# Side-chain swaps in a minibinder against a sugar N-acetyltransferase

The starting design is a 64-residue minibinder that rests two helices and an extended tail against UDP-4-amino-4,6-dideoxy-N-acetyl-beta-L-altrosamine N-acetyltransferase from Pseudomonadota. All structures and binding effects here are computed, not measured.

Target sequence: MGLGMKAVVPFQRYGVTLKRLEEDMLEQVRSWRNSPEVAKHMLQQGEISKEQQENWYQGLQEDDSRIYWVAWFKEQPIGVASLTKIDLSKGSAEPGMYIYPEQFKNNIIPFCVAFALNDFAFEELGLTTLVGKIFVDNEASVRFHEKCGYKSTSQITHVEEQQKDLQWYSLNRKDYEAAKAPIARFIRY

Starting binder: MTIKEKMEEFIKDPKKKKLFEKFLSDLGYTLESDEDDVIALFDLFDIPYKISENGSRNYGLINR

A model of the two together, with the target as the first chain:
Amino acid sequence: MGLGMKAVVPFQRYGVTLKRLEEDMLEQVRSWRNSPEVAKHMLQQGEISKEQQENWYQGLQEDDSRIYWVAWFKEQPIGVASLTKIDLSKGSAEPGMYIYPEQFKNNIIPFCVAFALNDFAFEELGLTTLVGKIFVDNEASVRFHEKCGYKSTSQITHVEEQQKDLQWYSLNRKDYEAAKAPIARFIRY
Amino acid sequence: MTIKEKMEEFIKDPKKKKLFEKFLSDLGYTLESDEDDVIALFDLFDIPYKISENGSRNYGLINR
Repeated sequence: MGLGMKAVVPFQRYGVTLKRLEEDMLEQVRSWRNSPEVAKHMLQQGEISKEQQENWYQGLQEDDSRIYWVAWFKEQPIGVASLTKIDLSKGSAEPGMYIYPEQFKNNIIPFCVAFALNDFAFEELGLTTLVGKIFVDNEASVRFHEKCGYKSTSQITHVEEQQKDLQWYSLNRKDYEAAKAPIARFIRY
Repeated sequence: MTIKEKMEEFIKDPKKKKLFEKFLSDLGYTLESDEDDVIALFDLFDIPYKISENGSRNYGLINR
């Protein structure tokens, strides 16, 4: 009985609710994902069609290595969180997230989303390491995830199609609480 | 420069000061709150980059 069952129950921390991505939100998520401000830093380029989104969603239902959520704040959907490449034997996964509405980008809410996702990964799945990959020119994401406790590793991937480098970052469970606590003490949700 | 000195320089600009005051207010703080807390908020939330500079606010990761 797989990881998708753990995601059926909404996960609420720091004023954020992670609700499993379901069919009723697929078009909203597609719209966000196709927006220029979200799409420009994604690995996959090009507009995602309704058919591609539906096929992707059906694939998720059969794949225990991926979990996708819509993140909600005060009953408003604000973005997407995910864990991919979930490997329970190694205790690792790759995080994903983005926030769409501008009013949530200049405050504490992005940290609330990241911490809810990371808490789920470490507490509910028992993972020990999260491995993020960020294009080196996305300075905002690099700065944000470093504040969340991610540290650069020696691994770099060159993406030929975009002629850009992905820097690999890791967040170890044993270092997570020390990285989170200074920020989380300011969260009042 | 220390974080405190960076913060003091940042708020000399009235527009930047107002933006930082807005951020603090959303969390229940003011510039006259506990100094260590205000300095921590300035640093931990990367205020010069996030609220007043040319930086992108895309905190996203590469996967769909």

Binder helix 2 meets target Asn107 and Ile108. Helix 3 covers target Phe186 and makes salt bridges to target Arg185 and Arg143, while the tail runs past target His41 and Met97 to Trp56. Each mutant is made from, and compared with, the best design so far, called the parent.

## Leu44 to Gly, Ile51 to Val

Changing Leu44 to Gly and Ile51 to Val ranks far worse. Binder Leu44 lies against target Pro182, while Ile51 has no steady partner. The mutant cannot be placed reliably; glycine may both remove a nonpolar contact and loosen helix 3.

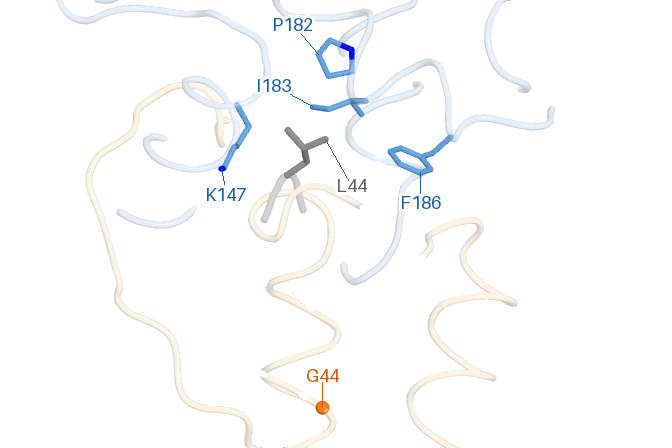
Leu44 to Gly on the parent's pose near target Pro182 and Phe186, with the old side chain gray, the new orange and the target blue. Dashes in these pictures mark polar contacts in a single prediction; the discussion ignores those that don't recur across predictions.

## Phe23 to Glu, Gly28 to Trp

Phe23 to Glu with Gly28 to Trp is predicted to be very harmful. Helix 2 loses the ring that meets target Asn107, and a loop glycine without steady contacts becomes bulky. No dependable pose emerges to show which matters.

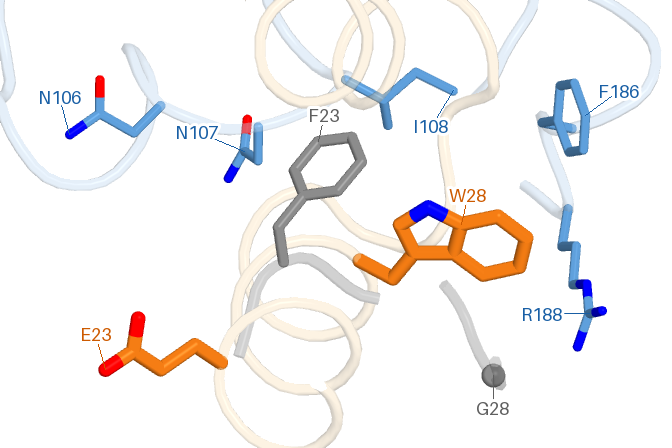
Phe23 to Glu and Gly28 to Trp on the parent's pose, near target Asn107 and Phe186.

## Asn58 to Ile, Asn63 to Pro

Two tail swaps, Asn58 to Ile and Asn63 to Pro, come out far behind in the prediction. Isoleucine cannot reproduce the hydrogen bond from Asn58 to the backbone of target Glu37, whereas Asn63 only grazes the target. That casts suspicion on position 58, although the mutant's placement is uncertain.

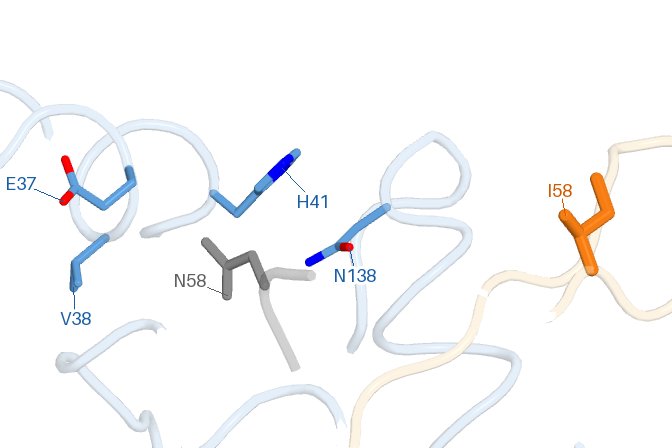
Asn58 to Ile on the parent's pose, beside target Glu37 and His41.

## Phe23 to Leu, Asn63 to Pro

Pairing Phe23 to Leu with Asn63 to Pro ranks better, and this mutant becomes the parent. Leu23 reaches target Asn106 as well as Asn107. Pro63 settles against target Thr84 and may stiffen the tail. Proline is evidently acceptable here, which further implicates Ile58 in the previous result.

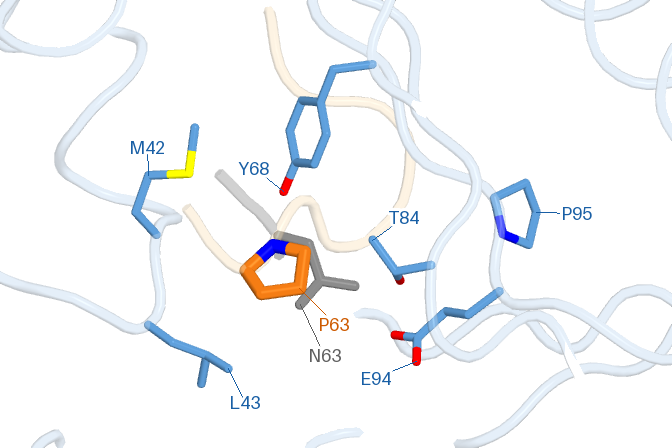
Asn63 to Pro among target Met42, Tyr68 and Thr84.

## Pro48 to Leu, Asn58 to Ser

Pro48 to Leu with Asn58 to Ser is predicted to be highly beneficial, and both are carried forward. Where proline has no steady contact, Leu48 meets target Asn107, Pro110, Phe111 and Phe144. Leucine plausibly suits both this largely nonpolar patch and the backbone of helix 3. Ser58 only brushes the target, giving up a backbone hydrogen bond to target Asn138. The contacts point to leucine, but neither swap is tested alone.

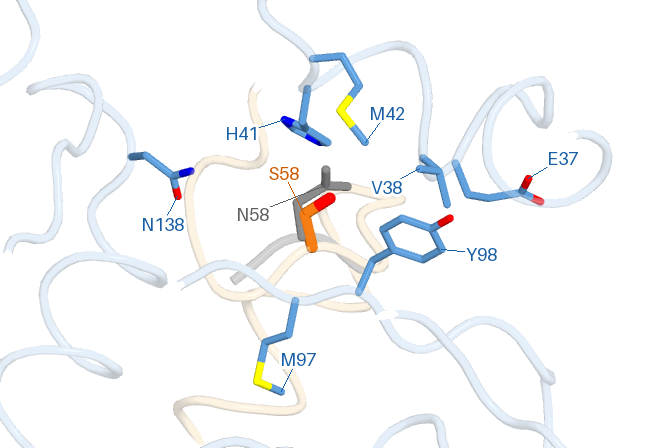
Asn58 to Ser near target His41, Met97 and Asn138.

## Leu41 to Ser, Leu61 to Met

The mutant with Leu41 to Ser and Leu61 to Met is far inferior by the score. On helix 3, the small, polar serine nearly loses target Phe186. In the tail, Met61 leaves target Leu43 and Leu166 for a site including Pro95, Ile134 and His145. More neighbours need not mean a better fit.

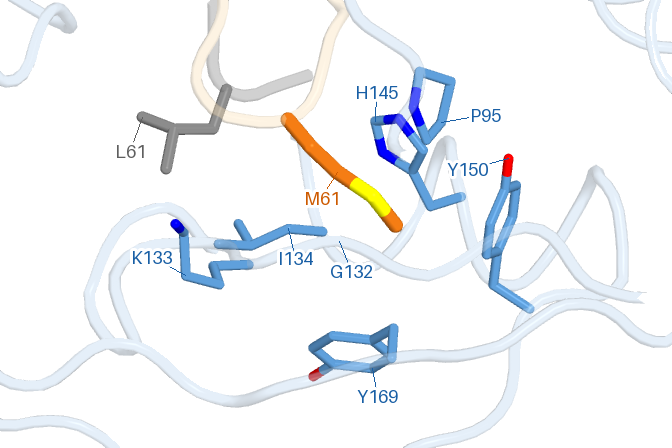
Leu61 to Met among target Pro95, Ile134 and His145.

## Leu19 to Phe, Ile62 to Phe

Swapping Leu19 to Phe and Ile62 to Phe ranks worse. Phe19, on helix 2, leans on target Asn106. Phe62 keeps the isoleucine's partners and adds others, including target Val80 and Ser82. Binder Leu27 loses target Phe186, but the contacts do not readily explain the decline.

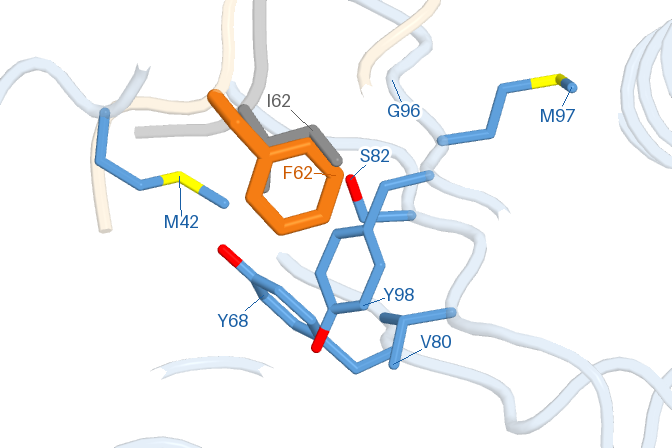
Ile62 to Phe among target Met42, Tyr68, Val80 and Tyr98.

## Leu41 to Gly, Asp43 to Ala

Together, Leu41 to Gly and Asp43 to Ala are predicted to be strongly deleterious. Gly41 hardly reaches target Phe186, and Ala43 forfeits salt bridges to target Arg143 and Lys147. Helix 3 thus loses nonpolar cover and charge pairing at once, and either could account for the drop.

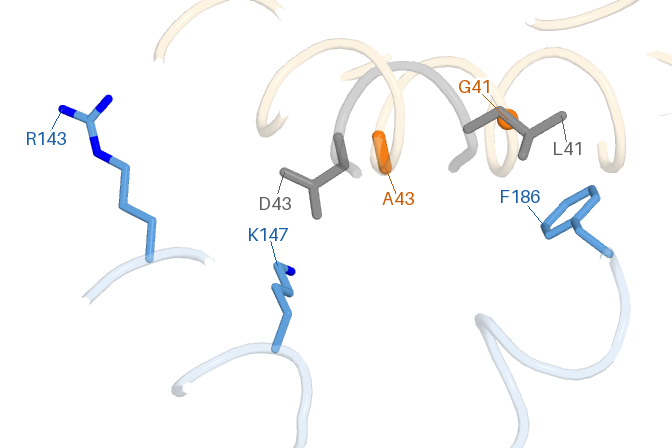
Leu41 to Gly and Asp43 to Ala with target Arg143, Lys147 and Phe186.

## Ser56 to Glu, Arg64 to Tyr

Ser56 to Glu with Arg64 to Tyr is predicted to be neutral, so the parent stays. Glu56 remains against target His41 but moves its hydrogen bond to target Asn138. Tyr64, like arginine, lies on target Ile48 and Trp56 and hydrogen-bonds to Gln53. This looks like an even trade.

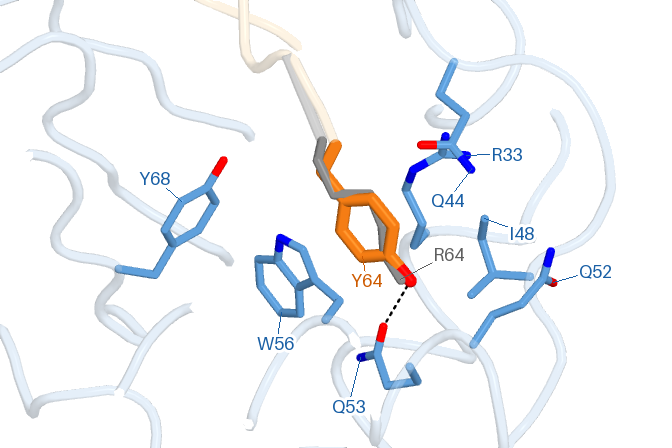
Arg64 to Tyr beside target Ile48, Gln53 and Trp56.

## Asp37 to Ile, Tyr59 to Gln

With Asp37 to Ile and Tyr59 to Gln, the design ranks far worse. It has no trustworthy pose, so the parent offers the only clues. Isoleucine cannot keep the salt bridge from helix 3 to target Arg185, and glutamine probably replaces the tail's ring poorly among target Met97, Ile99, Pro110 and Phe144.

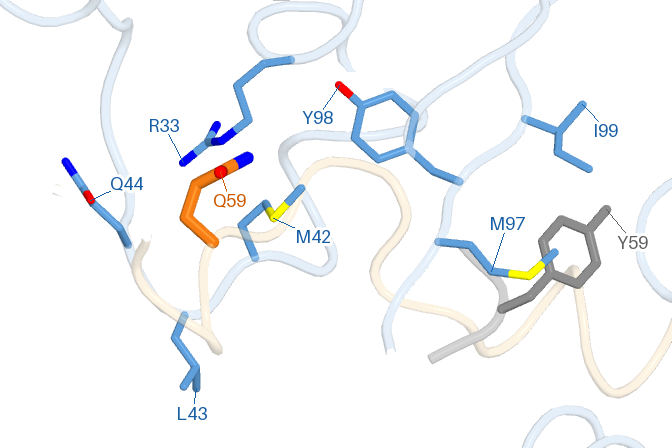
Tyr59 to Gln on the parent's pose, near target Met97 and Ile99.

## Leu44 to Trp, Arg64 to Tyr

Combining Leu44 to Trp with Arg64 to Tyr comes out behind in the prediction. Trp44 keeps target Phe111 and Ile183 but trades Lys147 for Ile108, and binder Asp43 loses its bridge to target Arg143. The bulky ring may displace helix 3, though Tyr64 also misses its bond to target Gln53 this time.

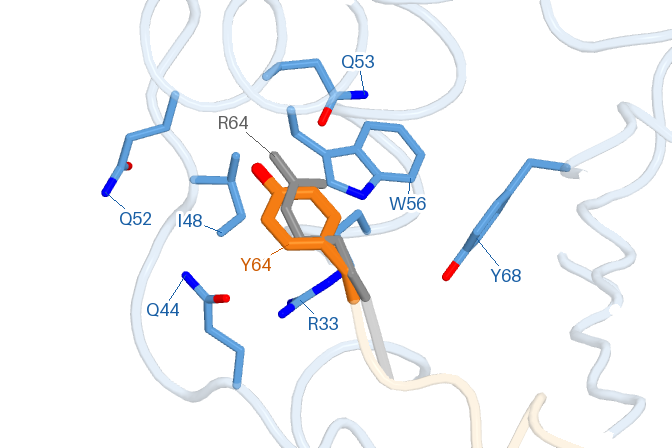
Arg64 to Tyr near target Ile48, Gln53 and Trp56.

## Leu44 to Ala, Phe45 to Asp

Leu44 to Ala plus Phe45 to Asp is predicted to be very harmful. Ala44 still meets target Phe111 and Ile183 but not Lys147, and Asp45 only skims target Asn106, where the ring rests in the parent. Shrinking one nonpolar side chain and charging the next probably spoils this face of helix 3.

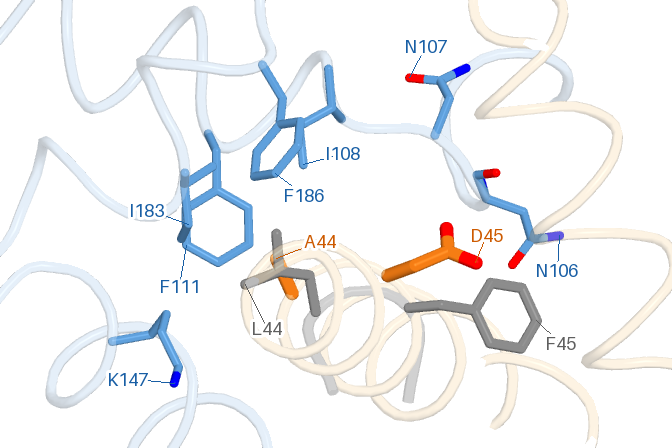
Leu44 to Ala and Phe45 to Asp near target Asn106, Phe111 and Ile183.

## Leu23 to Phe, Arg57 to Lys

Returning Leu23 to Phe while changing Arg57 to Lys is superior by the score, giving a new parent. Phe23 adds target Ile108. Lys57 keeps the salt bridge to target Glu102 and the backbone pairing with Ile99, without arginine's close approach to the like-charged target Lys105. Binder Asp26 and Gly60 gain hydrogen bonds to target Asn107 and Met97, respectively. Reduced repulsion may contribute, but so may the ring.

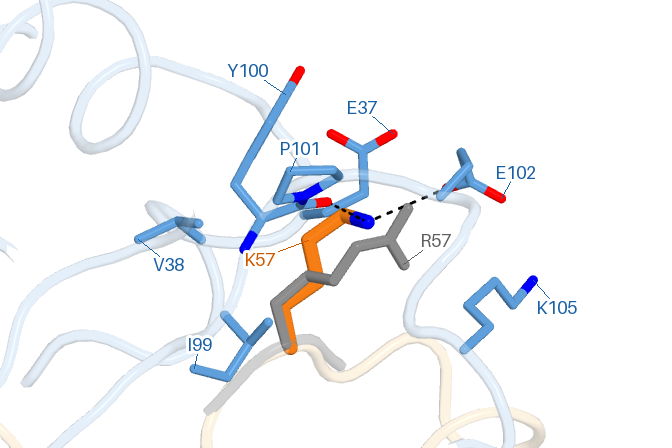
Arg57 to Lys among target Ile99, Glu102 and Lys105.

## Leu48 to Ser, Arg64 to Val

Leu48 to Ser with Arg64 to Val ranks worse. Ser48 bonds to the target backbone at Asn106 and Asn107 but abandons Pro110, Phe111 and Phe144. Val64 keeps target Trp56 while losing Ile48 and Gln53. The new hydrogen bonds apparently do not repay these losses.

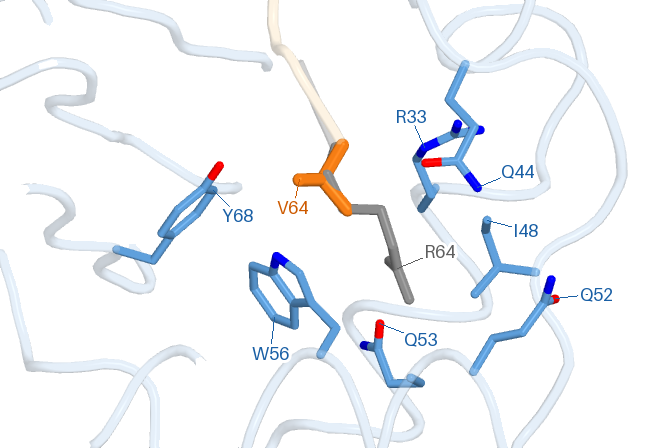
Arg64 to Val near target Arg33, Trp56 and Tyr68.

## Lys57 to Trp, Arg64 to Phe

Two aromatic swaps, Lys57 to Trp and Arg64 to Phe, are predicted to be deleterious. Both rings find surfaces to lie on, but Trp57 gives up the salt bridge to target Glu102, and Phe64 the hydrogen bond to target Gln53. Those polar links may matter more than added bulk.

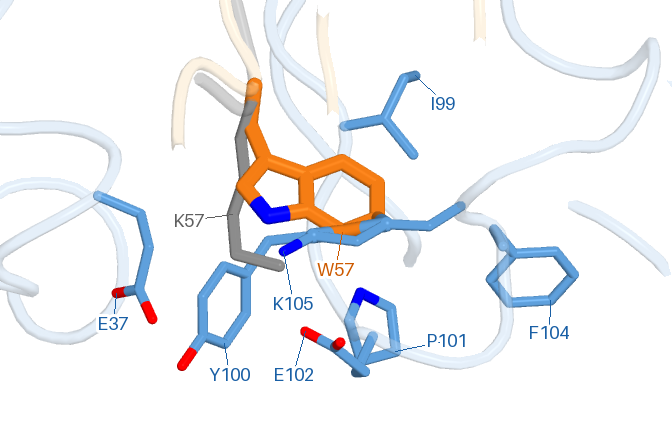
Lys57 to Trp beside target Glu102, Phe104 and Lys105.

## Asp37 to Gly, Leu41 to Ser

The mutant carrying Asp37 to Gly and Leu41 to Ser falls far behind in the prediction. Both parent residues contact target Phe186, and Asp37 also pairs with target Arg185. No reliable placement remains, consistent with helix 3 losing an anchor.

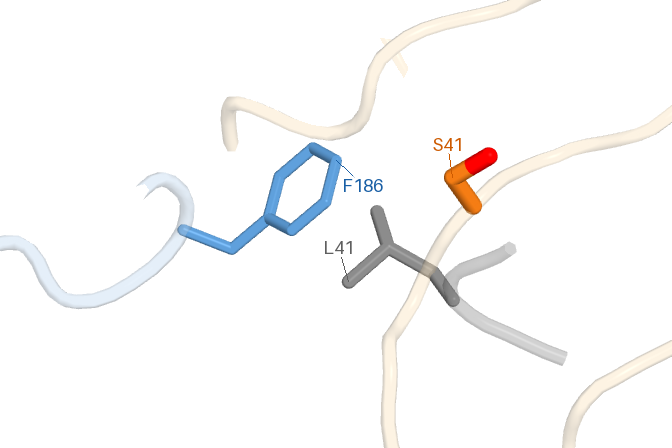
Leu41 to Ser with target Phe186.

## Ser56 to His, Arg64 to Leu

Changing Ser56 to His and Arg64 to Leu is inferior by the score. His56 stays against target His41, but Leu64 loses target Ile48 and Gln53 and scarcely reaches Trp56. Binder Gly60 also loses its backbone pairing with target Met97, suggesting a looser tail.

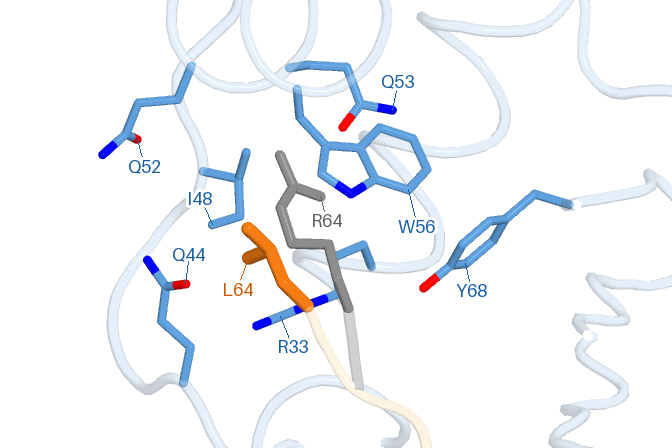
Arg64 to Leu near target Gln53, Trp56 and Tyr68.

## The final design and what the target wants

The best design is the mutant that restores Phe23 and introduces Lys57.

Final binder: MTIKEKMEEFIKDPKKKKLFEKFLSDLGYTLESDEDDVIALFDLFDILYKISENGSKSYGLIPR

It ranks far better than the start, with a confidently predicted interface. Its net swaps are Pro48 to Leu, Arg57 to Lys, Asn58 to Ser and Asn63 to Pro.

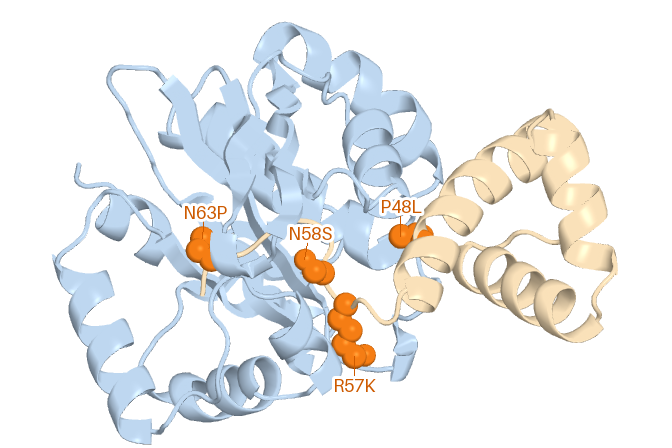
The final complex, target pale blue and binder pale orange, with side chains that differ from the start as orange spheres.

Because the swaps come in pairs, preferences at single positions are inferences. On helix 3, the predictions favor leucines flanked by acids. Binder Leu41 covers target Phe186, Leu44 meets target Phe111 and Ile183, and Leu48 sits on target Pro110, Phe111 and Phe144. Binder Asp37 and Asp43 pair with target Arg185, Arg143 and Lys147. On helix 2, both phenylalanine and leucine appear acceptable at position 23.

In the tail, they favor backbone pairing with target Met97 and Ile99, lysine at 57 facing target Glu102, and a small serine at 58, followed by aromatic Tyr59 and nonpolar Leu61, Ile62 and Pro63. Binder position 64 seems best filled by a side chain that can both lie on target Trp56 and hydrogen-bond to Gln53.

The predictions disfavor mutants that put small or polar residues on the nonpolar face of helix 3, remove its salt bridges, or strip the polar groups from binder positions 57 and 64. Extra bulk at 44 or 62 also accompanies worse rankings, even where it finds new contacts.